Researcher: How does a nanobody grip a surface where greasy side chains sit among amides, charges and exposed backbone? It has to cover the former while replacing the water around the latter. The target here is a GT2 family glycosyltransferase from Ligilactobacillus.

Target: MVKVSIGVPVYNVEVYLRECLDSIMNQTFKDFEVIMVDNGSTDNSFNICQEYVARDKRFKLIHQENKGLAGARNTCLKYMHSEYTTWIDSDDVVNNNYLERLLTVQAETGADIVKY

Starting nanobody: QVQLVESGGGLVQPGGSLRLSCAASGRTFSSDDIRVMAWFRQAPGQGLEAVATIILEEGRIYYADSVKGRFTISRDNSKNTLYLQMNSLRAEDTAVYYCAAQLKDDSERFYWGQGTLVTVSS

Structure prediction before any mutation:
Amino acid sequence: MVKVSIGVPVYNVEVYLRECLDSIMNQTFKDFEVIMVDNGSTDNSFNICQEYVARDKRFKLIHQENKGLAGARNTCLKYMHSEYTTWIDSDDVVNNNYLERLLTVQAETGADIVKY
Amino acid sequence: QVQLVESGGGLVQPGGSLRLSCAASGRTFSSDDIRVMAWFRQAPGQGLEAVATIILEEGRIYYADSVKGRFTISRDNSKNTLYLQMNSLRAEDTAVYYCAAQLKDDSERFYWGQGTLVTVSS
């Protein structure tokens, strides 16, 4: 069981998605999984997600019809099996120490879920 | 639980065409088990690129921008075979091409063929 599950809802973000996923893949803290949910994208977003599943076993991809952001997050939660969870927007880029910092804040505050 | 065998690679001149085939066994395209069939490629010294994908339940098809208009993914369910028609080939299409499948309840892995080499050279 990995330490952190990262949920990444995906819908029509082909322009930003590679940068986002690269920033996650290159984290200094390594004990995580990524649950990407493609929420019925019509652009190249699904294909991009598949490349990361092929490159890195920590990345998992669920495809579904568009069920809004809440539906995509609910799907992410079904597949998350870790001690801590966080969400990263598919159009954002995170610093390479993002997970380290979240876990440091958790240790100091005792929070069960770390969210930005 | 699914085996994939590619064929149809070879040497071709720029501007030429090839048709790749991927014979699947162990699972059928008409079953509920397979979510995705795809072609990936890997050029020397490069990472894997997803070239073309079919989401089987929906029939939705995706292409990499680099191949749109030139490559066509298709399947023949009666032969349990996936195809990639590659037209207007260019030197940068030179790569090992892999057929891949993702099962419906196994988001953690692709099942891979052995690969078939395509070389585009004059």

Modeller: Every structure and every verdict on binding here is computed rather than measured. Numbering runs sequentially along each chain, with no antibody scheme, and all swaps are in the binder.

Researcher: In the first round, does Y62->N in CDR2 disrupt association with the target?

Modeller: Yes, predicted association is weaker. A small amide replaces an aromatic ring, but neither version is placed reliably on the target, so contacts can't say why.

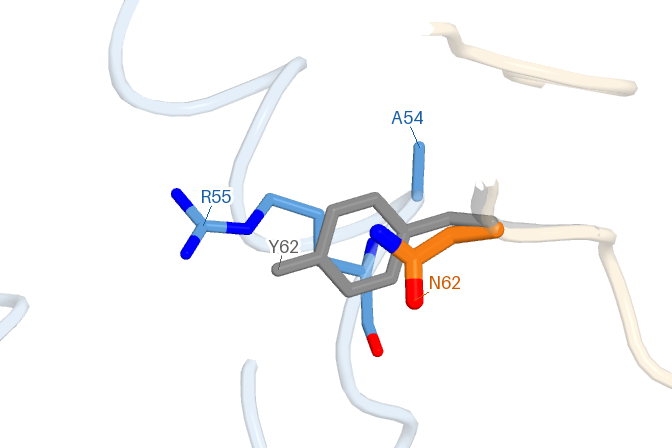
Y62->N near target A54 and R55, with the old binder laid onto the new pose, the old side chain gray, the new one orange and target residues blue. Here and below, any dashes link polar atoms that lie close in one sampled model; the text counts only contacts that most of the models share.

Researcher: Is I55->Y, also in CDR2, a neutral change?

Modeller: No, it's predicted to be detrimental. With either the branched chain or the ring, the pose is too uncertain to interpret.

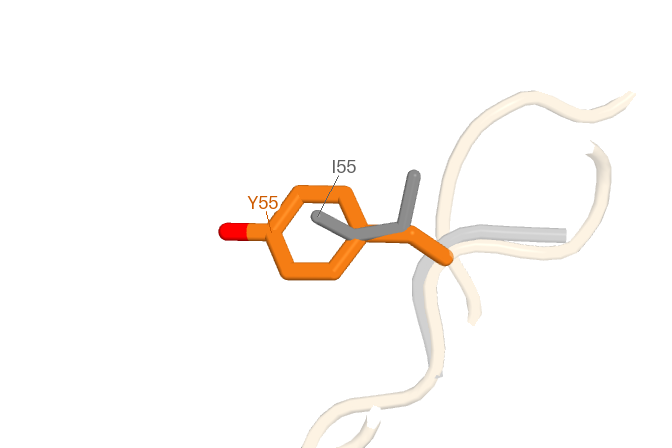
I55->Y, with the old binder laid onto the new pose and no target residue near enough to draw.

Researcher: Following Y62->H, how does the binder compare with the start?

Modeller: It's expected to bind worse. The smaller, more polar ring yields no dependable pose either, so the starting design stays.

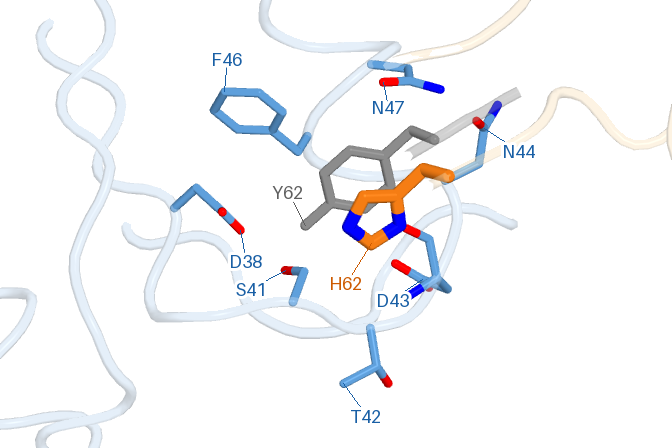
Y62->H with target S41, T42, F46 and their neighbours.

Researcher: Would V36->N in CDR1 disrupt binding?

Modeller: No, it greatly enhances predicted binding and gives the best design so far. The binder now has a credible pose, in which its N36 rests against target F46 and hydrogen-bonds to target Q50. Valine's side chain cannot make that bond, which may be why the amide helps.

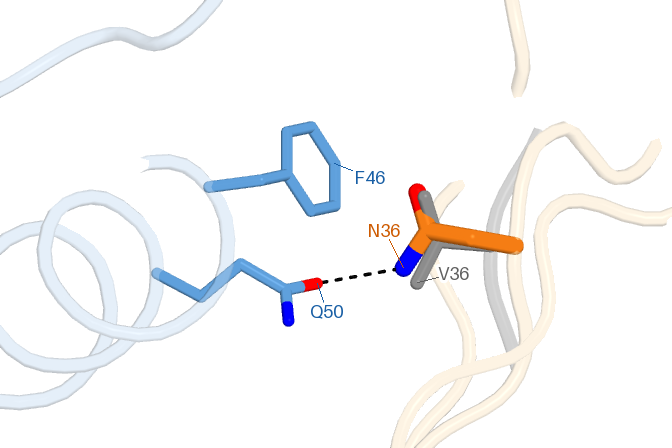
V36->N with target F46 and Q50.

Researcher: With that kept, does F110->Q in CDR3 disrupt association?

Modeller: No, modelled association is promoted, and the swap is carried forward. Phenylalanine lies against target Q50, V53 and A54. Glutamine still touches the last two and adds hydrogen bonds to the backbone of Q50 and A54. Either those bonds or its slimmer shape could suit this helix.

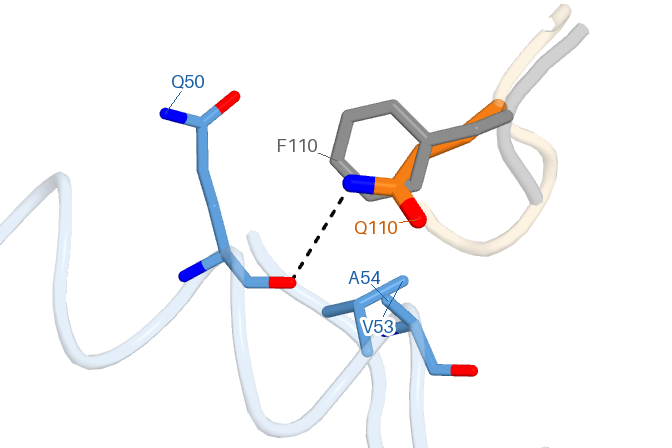
F110->Q with target Q50, V53 and A54.

Researcher: Is S107->L in CDR3 neutral as far as binding goes?

Modeller: No, it's predicted to be beneficial, and it joins the best design so far. Serine touches target I62 and makes a backbone-to-backbone hydrogen bond with target L61. Leucine loses that bond but nestles among target K60, I62 and Y79. Covering this largely nonpolar patch seems to outweigh the loss, even though binder Q110 also gives up its bond to the backbone of target Q50.

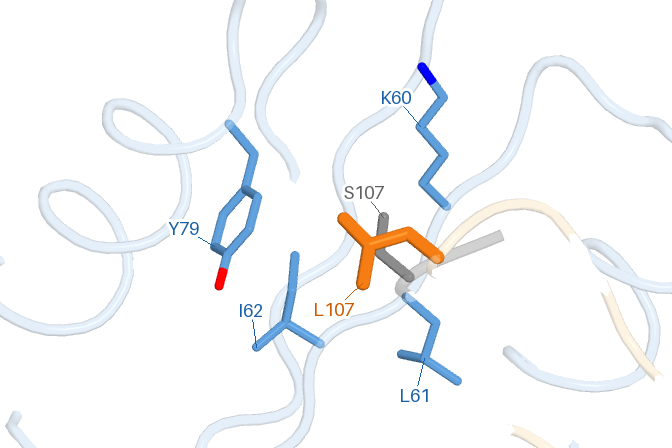
S107->L with target K60, L61, I62 and Y79.

Researcher: Following Q110->M, how does the binder compare with the best design so far?

Modeller: It's expected to bind comparably, so glutamine stays. Methionine keeps the contact with target V53 and A54 but lacks the hydrogen bond to the A54 backbone. That suggests a flexible, unbranched shape matters more here than the bond.

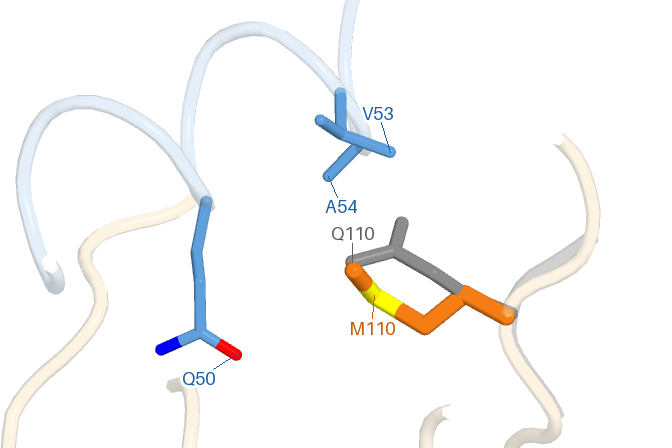
Q110->M with target Q50, V53 and A54.

Researcher: Would I55->L disrupt binding?

Modeller: No, predicted binding looks undisturbed, and isoleucine is retained. Both isomers sit against target F46 and H63, apparently filling the space equally well. Nearby, binder Y62 gains contact with target D43, while binder E58 stops leaning on target H63.

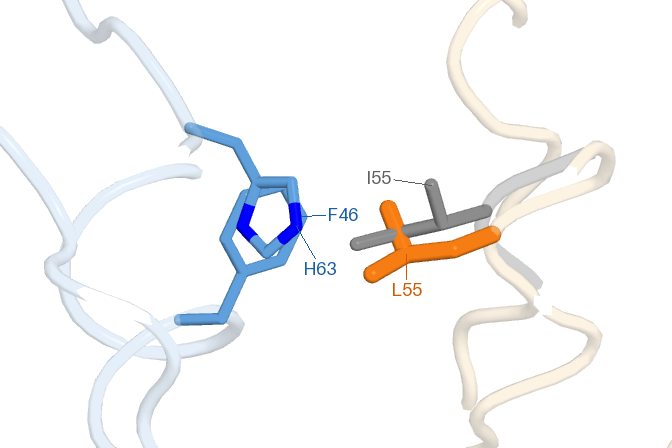
I55->L with target F46 and H63.

Researcher: Does N36->G disrupt association?

Modeller: Yes, computed association suffers badly. Glycine has no side chain to reach target F46 or Q50, and its flexibility may loosen the loop. Binder Q110 also loses hold of target A54, and binder E58 ends up near target E65, another negative charge.

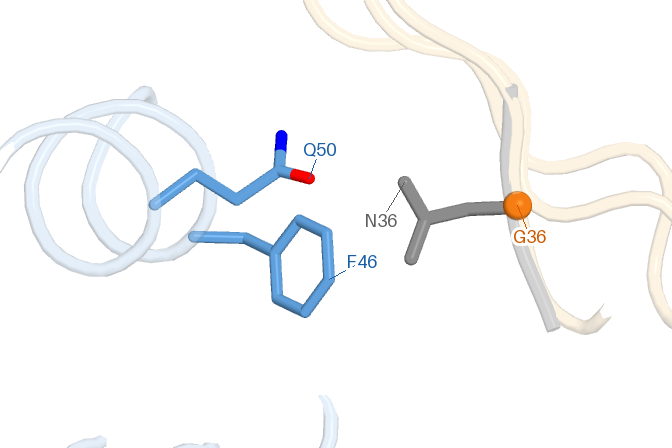
N36->G with target F46 and Q50.

Researcher: Is L107->I a neutral change?

Modeller: Yes, neutral in the prediction, so leucine stays. Isoleucine meets the same target K60, I62 and Y79, so this patch seems to accept either branching pattern. A salt bridge appears between binder R60 and target E65, and binder Q110 stops resting on target A54, with no net advantage.

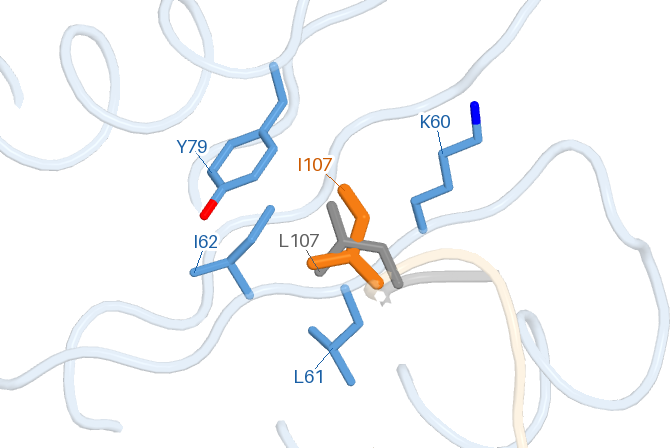
L107->I with target K60, L61, I62 and Y79.

Researcher: After N36->T, how does the binder compare?

Modeller: It's predicted to bind worse than the best design so far. Threonine keeps the contact with target F46 but misses the hydrogen bond to target Q50. It costs less than glycine, which loses both, so each contact probably contributes.

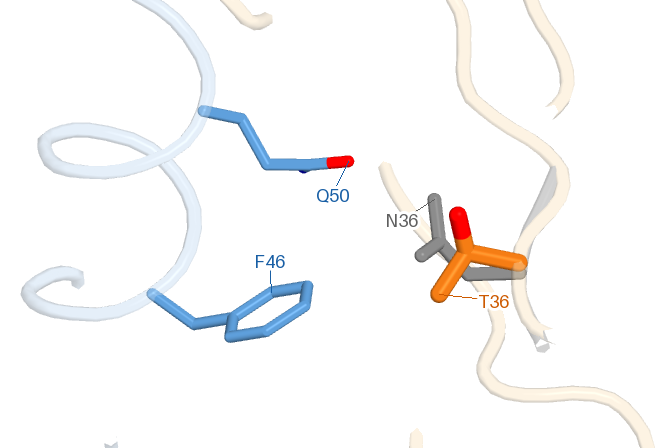
N36->T with target F46 and Q50.

Researcher: Would R35->F in CDR1 disrupt binding?

Modeller: Yes, modelled binding is severely disrupted. Arginine hydrogen-bonds to the backbone of target L61, whereas phenylalanine settles against target F46 and H63. Binder N36 and E58 lose their packing against those same residues, perhaps crowded out by the ring, and the salt bridge from binder E108 to target K60 breaks.

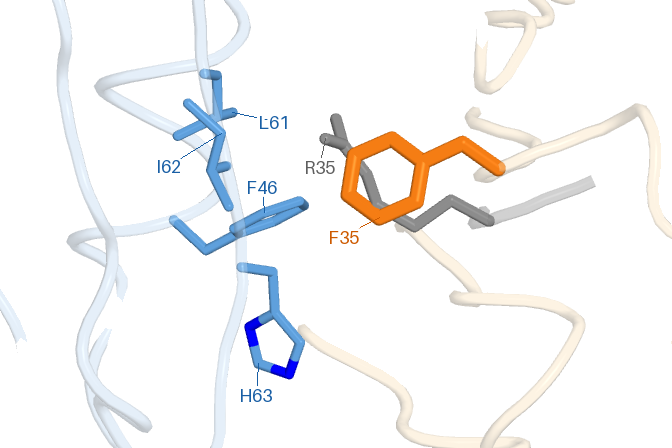
R35->F with target F46, L61, I62 and H63.

Researcher: Does R35->N disrupt association?

Modeller: Yes, predicted association falls sharply. Asparagine can donate hydrogen bonds, but it seems too short to reach the backbone of target L61 and only grazes target F46. The positive charge is gone too, and binder E58 sits close to the likewise acidic target E65.

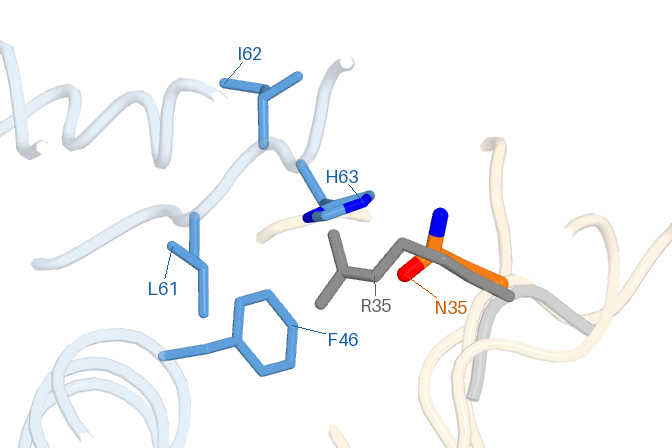
R35->N with target F46, L61, I62 and H63.

Researcher: Is I55->A neutral for binding?

Modeller: No, it's expected to be highly detrimental. A methyl group hardly reaches target F46 and H63, where isoleucine fits closely. Binder R35 and N36 lose their hydrogen bonds to target L61 and Q50, and binder E58 its packing against target H63, suggesting that isoleucine helps seat its neighbours. A new bond from binder Y62 to target H63 doesn't compensate.

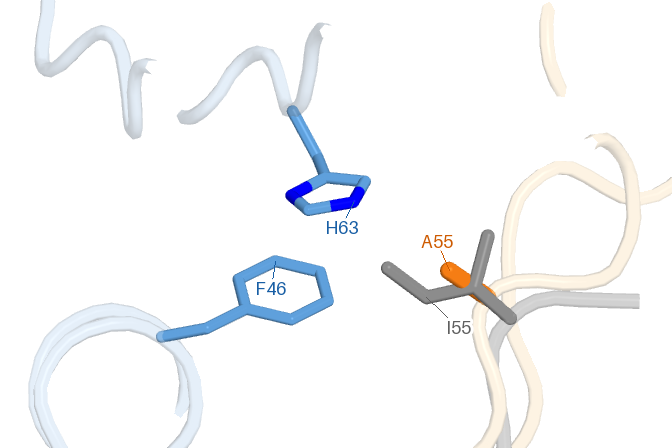
I55->A with target F46 and H63.

Researcher: Following R35->D, how does the binder compare with the best design so far?

Modeller: It's predicted to bind far worse. Aspartate trades the bond to the target L61 backbone for contact and a hydrogen bond with target H63, both of which binder E58 loses. That glutamate now lies near target E65, so the charge reversal may add repulsion. Binder L107 also leaves target Y79, though binder Q110 gains a bond to target Q50.

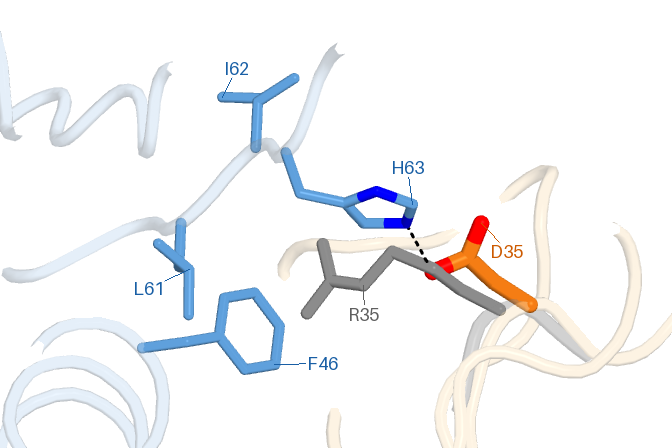
R35->D with target F46, L61, I62 and H63.

Researcher: Would I55->Y disrupt binding when made in the best design so far?

Modeller: Yes, predicted binding is heavily disrupted. Isoleucine's fit against target F46 and H63 gives way to a complex with no trustworthy pose. Tyrosine may be too bulky, but there are no contacts to confirm it.

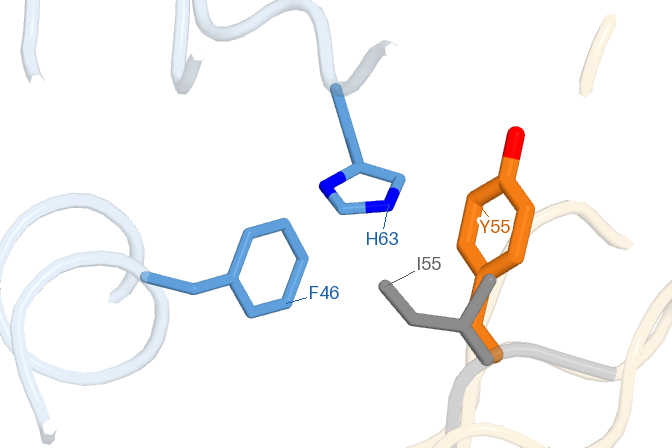
I55->Y with target F46 and H63.

Researcher: Does I55->S disrupt association?

Modeller: Yes, modelled association is much weaker, and this round also leaves the pose uncertain. By analogy with alanine, small, polar serine probably cannot cover target F46 and H63 as isoleucine does.

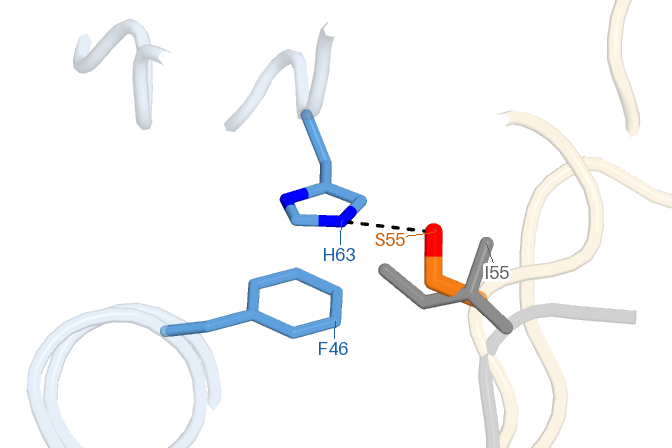
I55->S with target F46 and H63.

Researcher: Is Y62->V a neutral change?

Modeller: No, it's computed to be detrimental. Tyrosine lies against target T42 and F46 and hydrogen-bonds to the backbone of target S41, while valine touches only target N47. Binder R35 and N36 lose their hydrogen bonds. New contacts, including a salt bridge from binder R60 to target D38, apparently cannot replace the ring's reach.

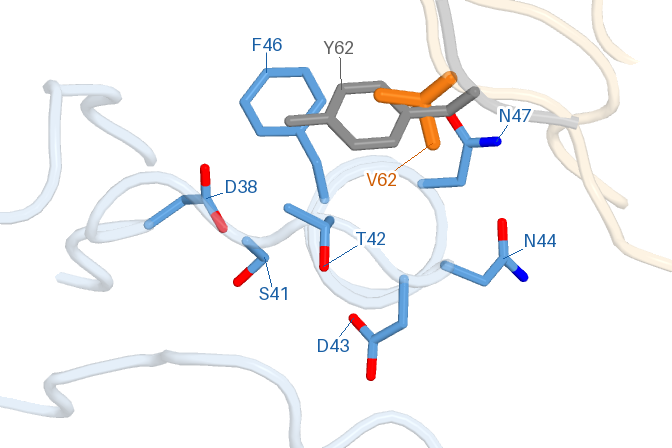
Y62->V with target D38, S41, T42, F46, N47 and their neighbours.

Researcher: Following T53->L in CDR2, how does the binder compare?

Modeller: It's expected to bind far worse. Threonine touches target F46 and hydrogen-bonds to target N47 and Q50. With leucine no reliable pose emerges, so blaming the extra bulk or the missing hydroxyl is only an inference.

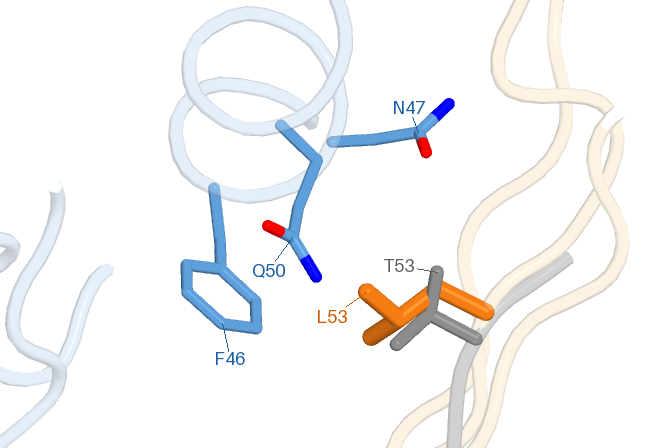
T53->L with target F46, N47 and Q50.

Researcher: Which design is best overall?

Modeller: The one carrying V36->N, F110->Q and S107->L. It is predicted to bind far better than the start, with a confidently modelled interface.

Final nanobody: QVQLVESGGGLVQPGGSLRLSCAASGRTFSSDDIRNMAWFRQAPGQGLEAVATIILEEGRIYYADSVKGRFTISRDNSKNTLYLQMNSLRAEDTAVYYCAAQLKDDLERQYWGQGTLVTVSS

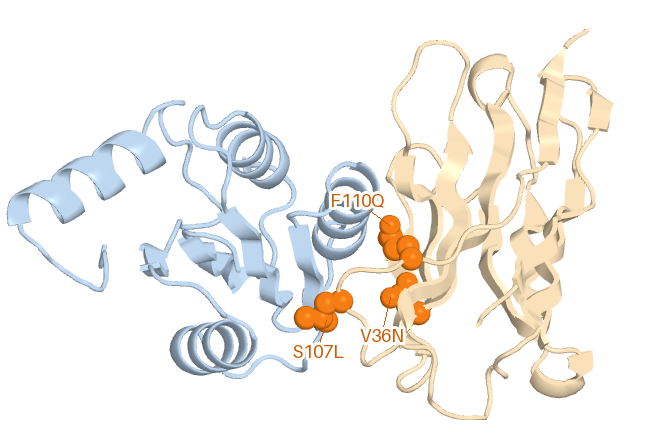
The final complex, with the target pale blue, the binder pale orange and the side chains that differ from the start as orange spheres.

Researcher: What does this target want from a binder?

Modeller: The predictions favor surrounding target F46 while satisfying the polar groups beside it. On the binder, that means asparagine at 36 to bond with target Q50, threonine at 53 for target N47 and Q50, isoleucine or leucine at 55 against target F46 and H63, and tyrosine at 62 reaching the backbone of target S41. They also favor arginine at binder position 35, long enough to bond to the backbone of target L61.

In CDR3, they favor leucine or isoleucine at 107 against target K60, I62 and Y79, and flexible glutamine or methionine at 110 over target V53 and A54. Binder E108 pairs with target K60, and framework residues F40, A50 and W112 touch the target helix, though no swap tests them.

They disfavor tiny side chains or tyrosine at binder position 55, leucine at 53, smaller replacements at 62, and swaps at 35 or 36 that give up those residues' hydrogen bonds, even when new contacts appear in exchange.